# Shaping an antibody Fv against a four helix bundle protein

Our target is a four helix bundle protein from Pseudomonadota, or possibly one domain of it: MTQKIRDHKDLEVWKKGKTLVKEIYLITAQFPPTEKYNLSSQMQRAAISIPANIAEGYMRASRKEYLQFLAIASGSASELETLIIIAAELGFIKPAQTIILSKTADDLRRMLFGLRQKLAQTPKPNTQNPIAA

Our starting antibody Fv is: VH: EVQLQESGPSLVKPSQTLSLTCSVTGDSFASYALSWIRKFPGNKLEYMGYIVLNGNTDYHPSLKSRISITRDTSKNQYYLQLNSVTTEDTATYYCASILLLVWGAGTTVTVSS VL: DIVLTQSPATLSVTPGDSVSLSCRASQSVDEGLHWYQQKSHESPRLLIKYADRLESGIPSRFSGSGSGTDFTLSINSVETEDFGMYFCQQLYEDPSTFGGGTKLEIK

Predicted structure:
């Protein structure tokens, strides 16, 4: 029995990830042009990877695969938080500007952790539809 | 692990320059973005300013005319200078990482004749 | 500058009591507020970041709440090592500012 109910755009964690991508693009636009292919690019890729892997995992047929993509998204959130701190240390963004971005990345990791725990604990013998965040 | 330690004179006369050093240990090749904070008698804290890895600084507006934060990357040291001190500058001075997650032990400076 | 007002200035309690410390901001700082503990002769120690995020290594009896202008640090079942000063700090807007502190002391 195959079910096609929801799409990843209903997930709060995906929505928050998409918002963070926009914020990262806005802030990295202020970086020196020499960073366009270096730090700016790395931050943008880490940010995009969060909602992209949530969406990819959501559409997978198995819970095991969904959990694997959520783990990748969580790792990307950790990478992004590190890069935000580095950008502040390099003077590309001010400490006050980093606080909200770092909190958003931390929020995403906590939301992803909660979703992964819920999926690991849910008794779903034969459904392949993931639990919405 | 990274450790921060402040050093300098414990007594400075009014109108002189207060000079403090923050030494960073635990990672001999790392440069850090670093902040200076002070705690007055009565436990009020003031964020004085910071220096980032590219050498740029940002100072509290009330201190801008007399503060200087610098560094020597070869020594893993950061410096605070505060010119024209008065007794109101008596405080315990701390260095800390720029997001204030790691703090030094602090050094008490008294400004008195 | 954003002013942070902490209350009460002093809170006298017996170990085992549960307490709440207040920090009010003069304008919204969203969740850009941290809580620190400073014991006598020690440097400040970060307890809570972003209003409600417990820092690694901090006991779970500490918790934070609030957003915008009103923030609370809670300590469930105060232990003897918890006595000392508590400060809030906003990192939402430059210059960063601190509250005046709350002294937690043994009754």
């Amino acid at each position: 029995m195959t079910q096609k109910i929801r799409d990843h755009k209903d997930l709060e964690v995906w929505k928050k990830g998409k918002t963070l991508v926009k914020e990262i693009y806005l802030i990295t636009a202020q970086f020196p042009p020499t960073e366009k292919y270096n730090l700016s690019s790395q931050m943008q890729r880490a940010a995009i990877s969060i909602p992209a892997n949530i969406a990819e995992g959501y559409m997978r047929a198995s819970r095991k695969e969904y959990l694997q993509f959520l783990a990748i998204a969580s790792g990307s959130a950790s990478e992004l938080e590190t890069l935000i701190i580095i950008a502040a240390e390099l003077g590309f963004i001010k400490p006050a500007q980093t606080i909200i971005l770092s909190k958003t990345a931390d929020d995403l990791r906590r939301m992803l952790f909660g979703l992964r725990q819920k999926l690991a604990q849910t008794p779903k013998p034969n459904t392949q539809n993931p639990i919405a965040a | 692990e990274v450790q921060l330690q402040e050093s300098g004179p414990s007594l400075v006369k009014p109108s002189q320059t207060l000079s403090l050093t923050c030494s960073v240990t635990g990672d001999s090749f790392a440069s850090y973005a670093l902040s200076w904070i002070r705690k007055f008698p009565g436990n009020k804290l003031e964020y004085m300013g910071y220096i980032v890895l590219n050498g740029n600084t940002d100072y509290h507006p009330s201190l801008k005319s007399r503060i200087s934060i610098t560094r020597d990357t070869s020594k893993n040291q950061y410096y605070l200078q505060l010119n024209s001190v008065t007794t109101e500058d008596t405080a315990t001075y701390y260095c800390a990482s720029i997001l204030l997650l790691v703090w030094g032990a602090g050094t008490t400076v008294t400004v008195s004749s | 500058d954003i002013v942070l007002t902490q209350s009460p200035a002093t809170l006298s309690v017996t170990p085992g009591d549960s307490v709440s410390l207040s920090c009010r901001a003069s304008q919204s700082v969203d969740e850009g507020l941290h809580w620190y503990q400073q014991k006598s002769h020690e440097s400040p120690r970060l307890l809570i970041k972003y209003a409600d995020r417990l820092e690694s290594g901090i006991p779970s009896r500490f918790s934070g709440s609030g957003s915008g202008t009103d923030f609370t640090l809670s300590i469930n079942s105060v232990e003897t090592e918890d006595f000392g000063m508590y400060f809030c700090q906003q990192l939402y807007e430059d210059p960063s500012t601190f509250g005046g502190g709350t002294k937690l002391e043994i009754k």

Numbering runs sequentially along each chain. Antibody residues carry VH or VL, and residues without a prefix belong to the target. Every structure and effect here comes from computed predictions, compared between designs, and none is measured.

The site runs from a helix bearing E89 and L90, through a loop with G91 and K94, onto a helix stretching from P95 to R110. At the start, VH covers the loop and its flanks, with VH L53 hydrogen-bonding to E89, backbone to backbone. VL lies farther along, where VL L91 rests on I99 and VL R53 forms salt bridges with D106 and D107. This design is our current lead, and each round makes swaps on whichever design holds that place.

## Round 1: VH S31A/N56R and VL Y92K

We begin with VH S31A/N56R and VL Y92K, and predicted affinity is essentially unchanged.

VH position 31 makes no lasting contact as either serine or alanine. VH R56 reaches the backbone of G91 with a hydrogen bond that the asparagine lacked. VL K92 lies against I100, whereas the tyrosine only grazed A96 and I100. So new contacts need not add up to a predicted gain, and we keep the starting design.

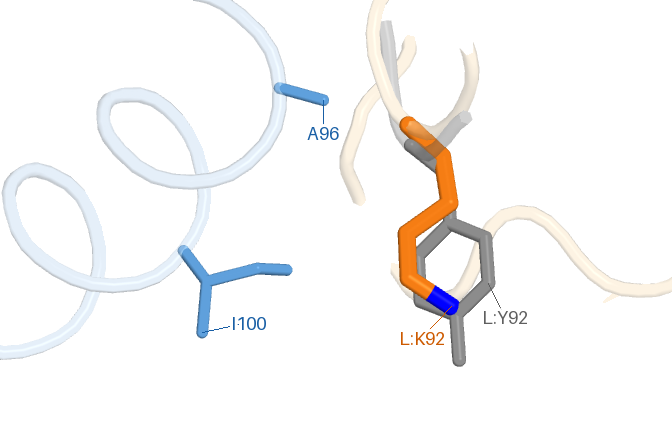
VL Y92K beside A96 and I100, with the old side chain gray, the new one orange and the target's residues blue. Each close-up shows one of several predicted models, with close polar atoms joined by dashes; only those that persist from model to model count as bonds in the text.

## Round 2: VH A33L/N56R

With VH A33L/N56R, the predicted effect is negative.

VH A33 sat against E89, while VH N56 had no regular partner. The variant cannot be placed on the target with confidence, so we have no new contacts to read. Since VH N56R was part of a neutral set a moment ago, we might suspect that the larger leucine fits poorly in this setting. Neither swap is kept.

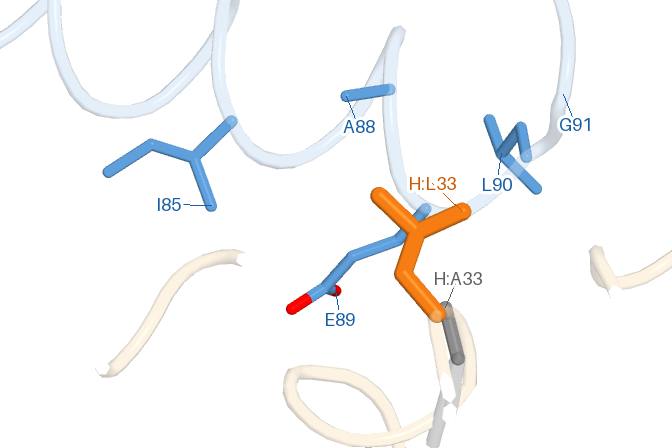
VH A33L near A88, E89 and L90, with the variant superimposed on the earlier design's pose.

## Round 3: VH L99P and VL G32N/L91N

Next come VH L99P and VL G32N/L91N, and predicted binding is much weaker.

In the current lead, VH L99 touches I85 and P95, VL L91 touches I99, and VL G32 just brushes I99. The variant has no reliable pose. Proline constrains a loop's backbone, and asparagine brings polar groups to a greasy surface. Either could hurt, but we cannot separate them, and the current lead stays.

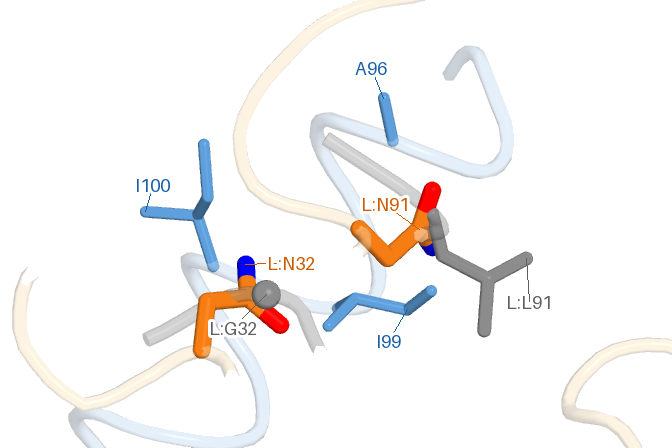
VL L91N and VL G32N with A96, I99 and I100.

## Round 4: VH D58Q and VL L91N

Combining VH D58Q with VL L91N, we get a large drop in predicted affinity.

Glutamine lacks the charge that let VH D58 pair with K94, and asparagine again replaces the leucine on I99. The pose is once more uncertain. VL L91N is common to both large losses, which makes it a suspect, though it has had company each time. We set both swaps aside.

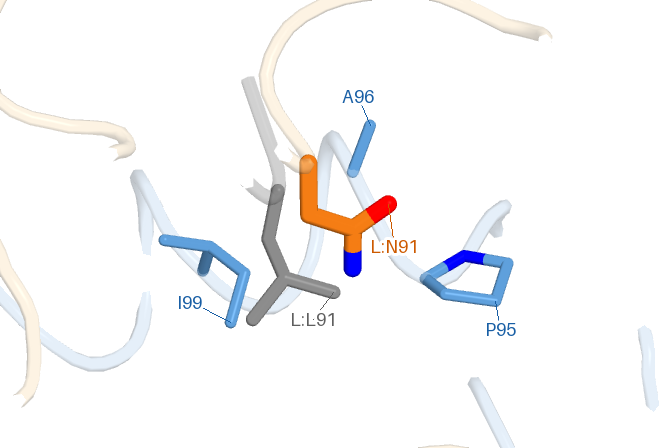
VL L91N alongside P95, A96 and I99.

## Round 5: VH L53I/N54F and VL D52W

The variant with VH L53I/N54F and VL D52W is expected to be a stronger binder.

VH I53 does what the leucine did, touching E89 and L90 and keeping the backbone hydrogen bond. VH N54 only skimmed L90 and G91, but the phenylalanine settles against L90 and F92. VL W52 just reaches R110, where the aspartate had no stable contact. Elsewhere, VH L99 gains T98 and VH I98 slips away from P95.

Added nonpolar contact is a plausible explanation, though no single swap can claim it. All three enter the current lead.

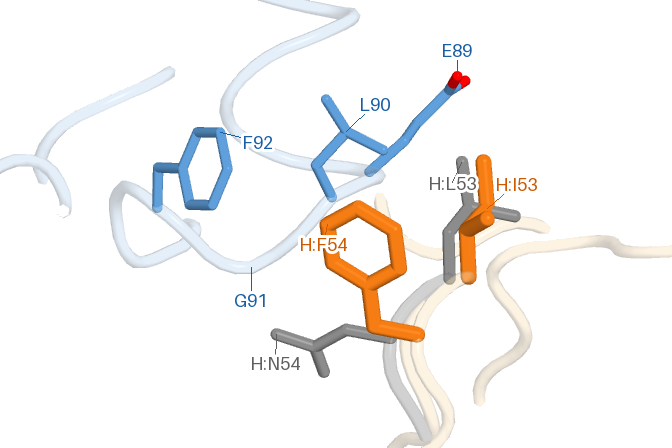
VH L53I/N54F with E89, L90, G91 and F92.

## Round 6: VH F54N and VL R53T/L91V

For VH F54N with VL R53T/L91V, the predicted effect is strongly negative.

These swaps remove the ring on L90 and F92, take away the arginine paired with D106 and D107, and shorten the side chain on I99. No dependable pose emerges. With such separate parts of the interface altered together, we cannot assign the loss, and the current lead stands.

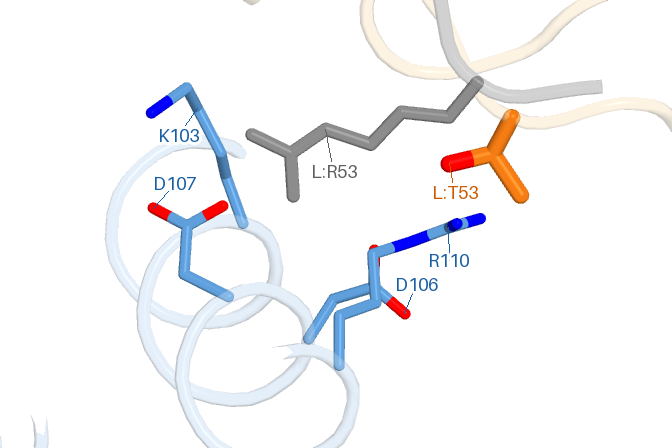
VL R53T among K103, D106, D107 and R110, with the variant overlaid on the earlier design's pose.

## Round 7: VL L91I

Now take VL L91I alone. Predicted affinity decreases sharply.

The leucine lay against I99, and with isoleucine the complex can no longer be modelled confidently. These side chains have the same size and similar greasiness, but isoleucine branches closer to the backbone, as valine does. We can infer that shape matters here, and that being hydrophobic is not enough. The leucine stays.

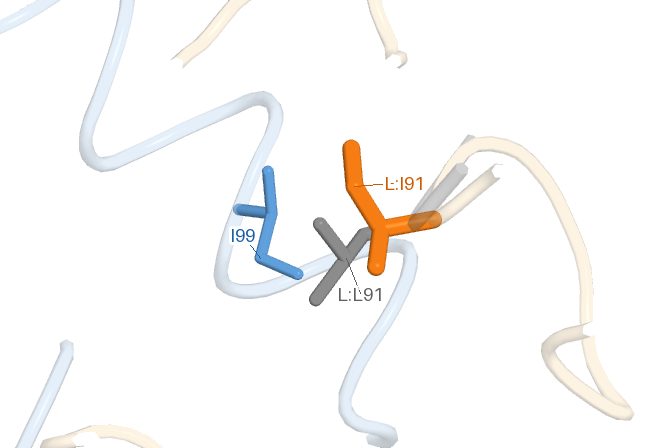
VL L91I next to I99.

## Round 8: VH I98L

VH I98L makes the opposite exchange on the other chain, and predicted binding is stronger.

The isoleucine made only glancing contact with A88, E89 and P95. Leucine rests properly against A88 and E89, and VL D94 now touches A96 and hydrogen-bonds to its backbone. Moving the branch outward probably lets the side chain reach the helix and the Fv seat a little differently. This swap earns the credit by itself and joins the current lead.

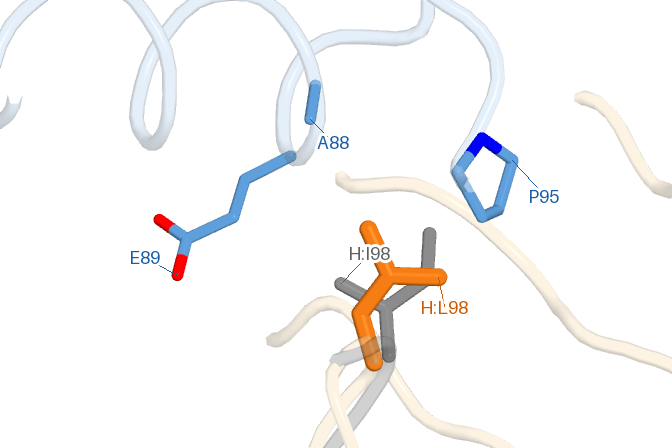
VH I98L facing A88, E89 and P95.

## Round 9: VH A33L/N56R and VL G32Y

Here we have VH A33L/N56R together with VL G32Y, and predicted affinity increases.

VL G32 had no persistent contact, whereas the tyrosine spreads across I99, I100 and K103. An aromatic ring suits those isoleucines and the lysine's hydrocarbon stem. VH L33 meets P95 and T98 instead of the alanine's partner, E89, and VH R56 comes to rest on G91. Meanwhile, VH I53 gives up L90 and its backbone bond to E89.

Recall that this same VH pair was unfavorable in round 2. The tyrosine may make the difference, but the background has also changed since then. We carry all three forward.

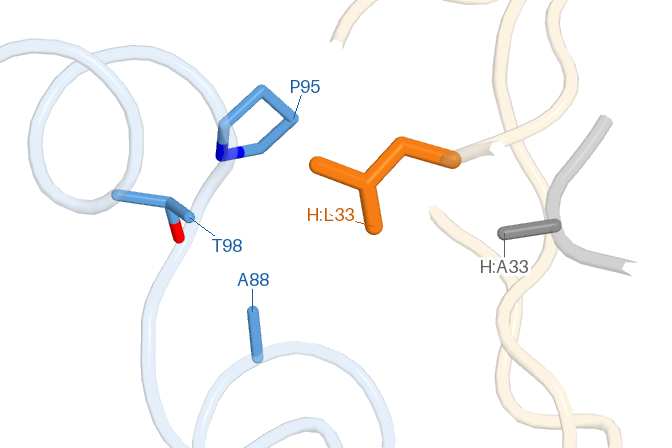
VH A33L with A88, P95 and T98, the old binder superimposed on the new pose.

## Round 10: VH I53R

VH I53R, on its own, gives what is expected to be a weaker binder.

The arginine keeps the isoleucine's contact with E89 and adds a salt bridge to it, and VH F54 gains a backbone bond there. However, VH S31 loses E89 and VH L98 loses P95. Perhaps the salt bridge does not repay the cost of drawing charged groups out of water and rearranging the neighbors. The current lead keeps isoleucine.

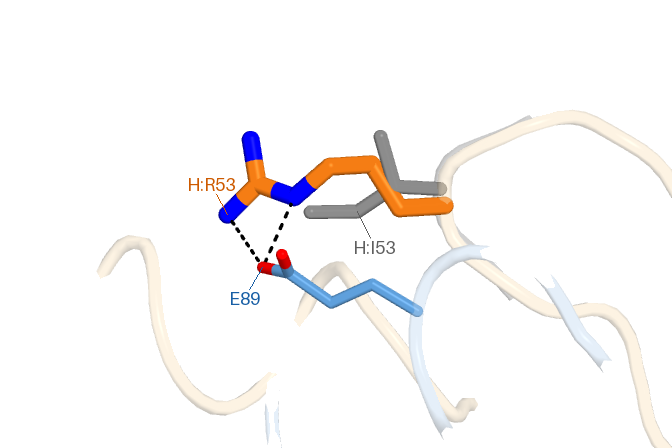
VH I53R beside E89.

## Round 11: VH Y50D and VL L91Y

When we make VH Y50D and VL L91Y, predicted binding is weaker.

The VH Y50 ring lay on P95, a natural partner for an aromatic, and aspartate hardly reaches it. VL Y91 keeps the leucine's contacts with A96 and I99 and adds P95, but VL Y50 loses I99 and VH L98 loses P95. The missing ring, the extra bulk, or both could be responsible. Neither swap goes forward.

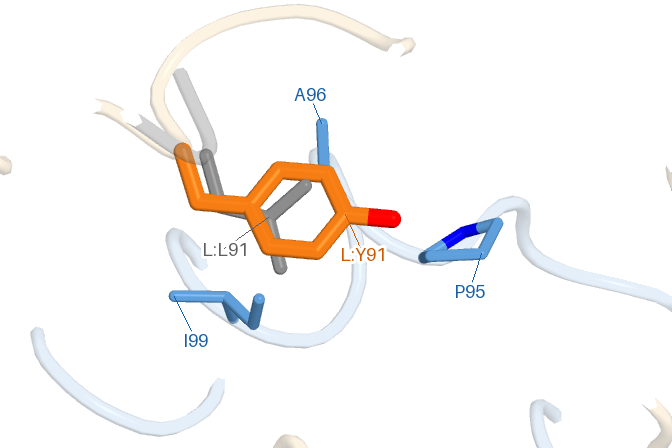
VL L91Y with P95, A96 and I99.

## Round 12: VH Y32G/I53L

We turn to VH Y32G/I53L, whose predicted effect is positive.

VH Y32 had no consistent partner, and the glycine only brushes E89. Where VH I53 leaned on E89, the restored leucine recovers the backbone hydrogen bond and the contact with L90. VH V52 also regains L90, and VH L99 regains T98. The salt bridge from VH D58 to K94 disappears, so a predicted gain is possible without it.

Removing the tyrosine may give the neighboring loop room to settle, although the two swaps cannot be disentangled. Both enter the current lead.

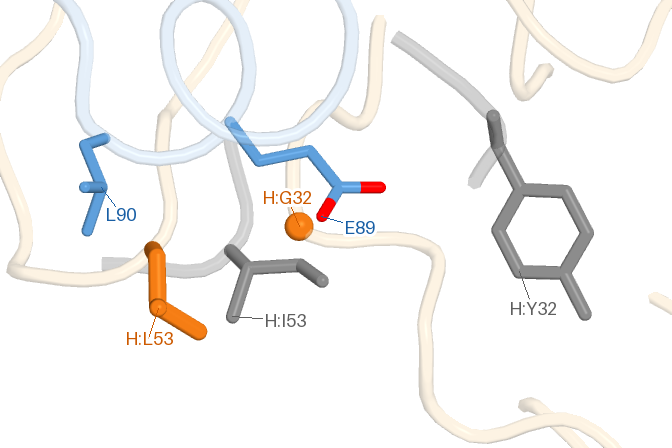
VH Y32G/I53L near E89 and L90.

## Round 13: VH F54N and VL E93Q

With VH F54N and VL E93Q, predicted affinity stays about level.

The phenylalanine's contact with L90 dwindles to a light touch, while VL position 93 skims A96 with either side chain. Unless the swaps offset each other, the ring matters less in this background than round 5 might suggest. The current lead is unchanged.

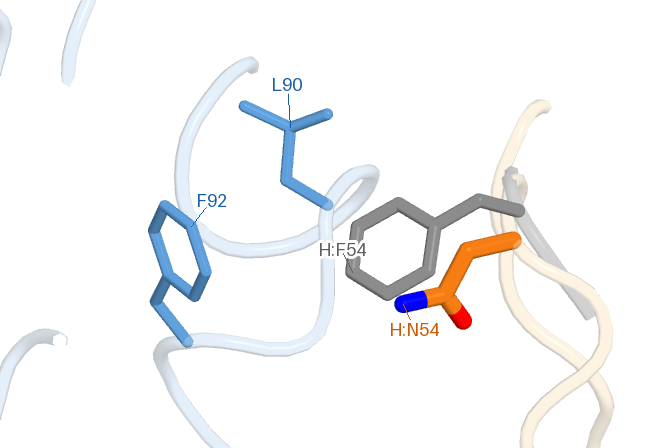
VH F54N alongside L90 and F92.

## Round 14: VH L99M and VL R53T/S96R

For VH L99M with VL R53T/S96R, predicted affinity decreases.

VH M99 keeps the leucine's contact with T98 and adds I85, and VL R96 reaches P95, which the serine did not. But VL T53 loses the arginine's salt bridges to D106 and D107, and VL E31 ends up near the similarly charged D107. The poorer charge pairing is a likely cause, even though the arginine had itself been close to the positive K103 and R110. We keep none of these swaps.

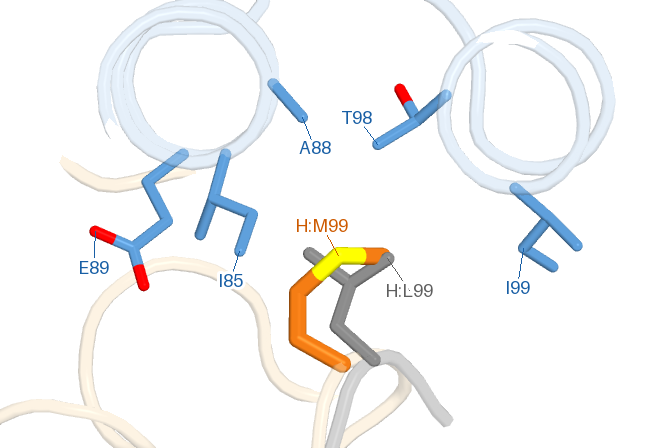
VH L99M with I85, A88, E89, T98 and I99.

## What the predictions favor

Our best design is the one from round 12. It carries VH Y32G/A33L/N54F/N56R/I98L and VL G32Y/D52W, with VH position 53 back at leucine. Its interface is modelled with confidence, and its predicted binding is much stronger than at the start.

Here is its sequence: VH: EVQLQESGPSLVKPSQTLSLTCSVTGDSFASGLLSWIRKFPGNKLEYMGYIVLFGRTDYHPSLKSRISITRDTSKNQYYLQLNSVTTEDTATYYCASLLLLVWGAGTTVTVSS VL: DIVLTQSPATLSVTPGDSVSLSCRASQSVDEYLHWYQQKSHESPRLLIKYAWRLESGIPSRFSGSGSGTDFTLSINSVETEDFGMYFCQQLYEDPSTFGGGTKLEIK

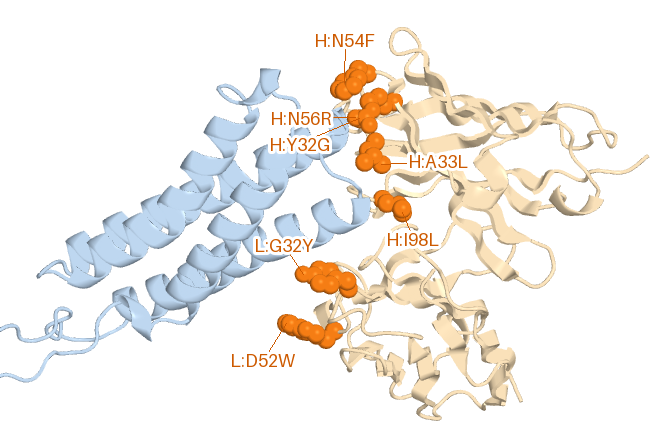
The whole final complex, with the target pale blue, the binder pale orange and side chains that differ from the start as orange spheres.

So what does this target want? The predictions favor well-fitted nonpolar side chains along the P95 helix: leucine at VL 91 against I99, tyrosines at VL 32, 50 and 92 around I99, I100 and K103, tyrosine at VH 50 on P95, and leucine at VH 99 on T98. Across the loop, they favor leucine at VH 33 by A88, and valine and leucine at VH 52 and 53 on L90. Single swaps give the firmest support, and they point to leucine over isoleucine at both VL 91 and VH 98.

The favored polar contacts include backbone bonds, from VH L53 to E89, VH R56 to G91 and VL D94 to A96. Charge pairing sits at the far end, with VL R53 facing D106 and D107 and VL E31 facing K103.

The predictions argue against putting arginine at VH 53 to pair with E89 and, less directly, against removing the VH Y50 ring or the VL R53 charge. Above all, they argue against disturbing VL L91, since every variant that replaces it is expected to bind more weakly.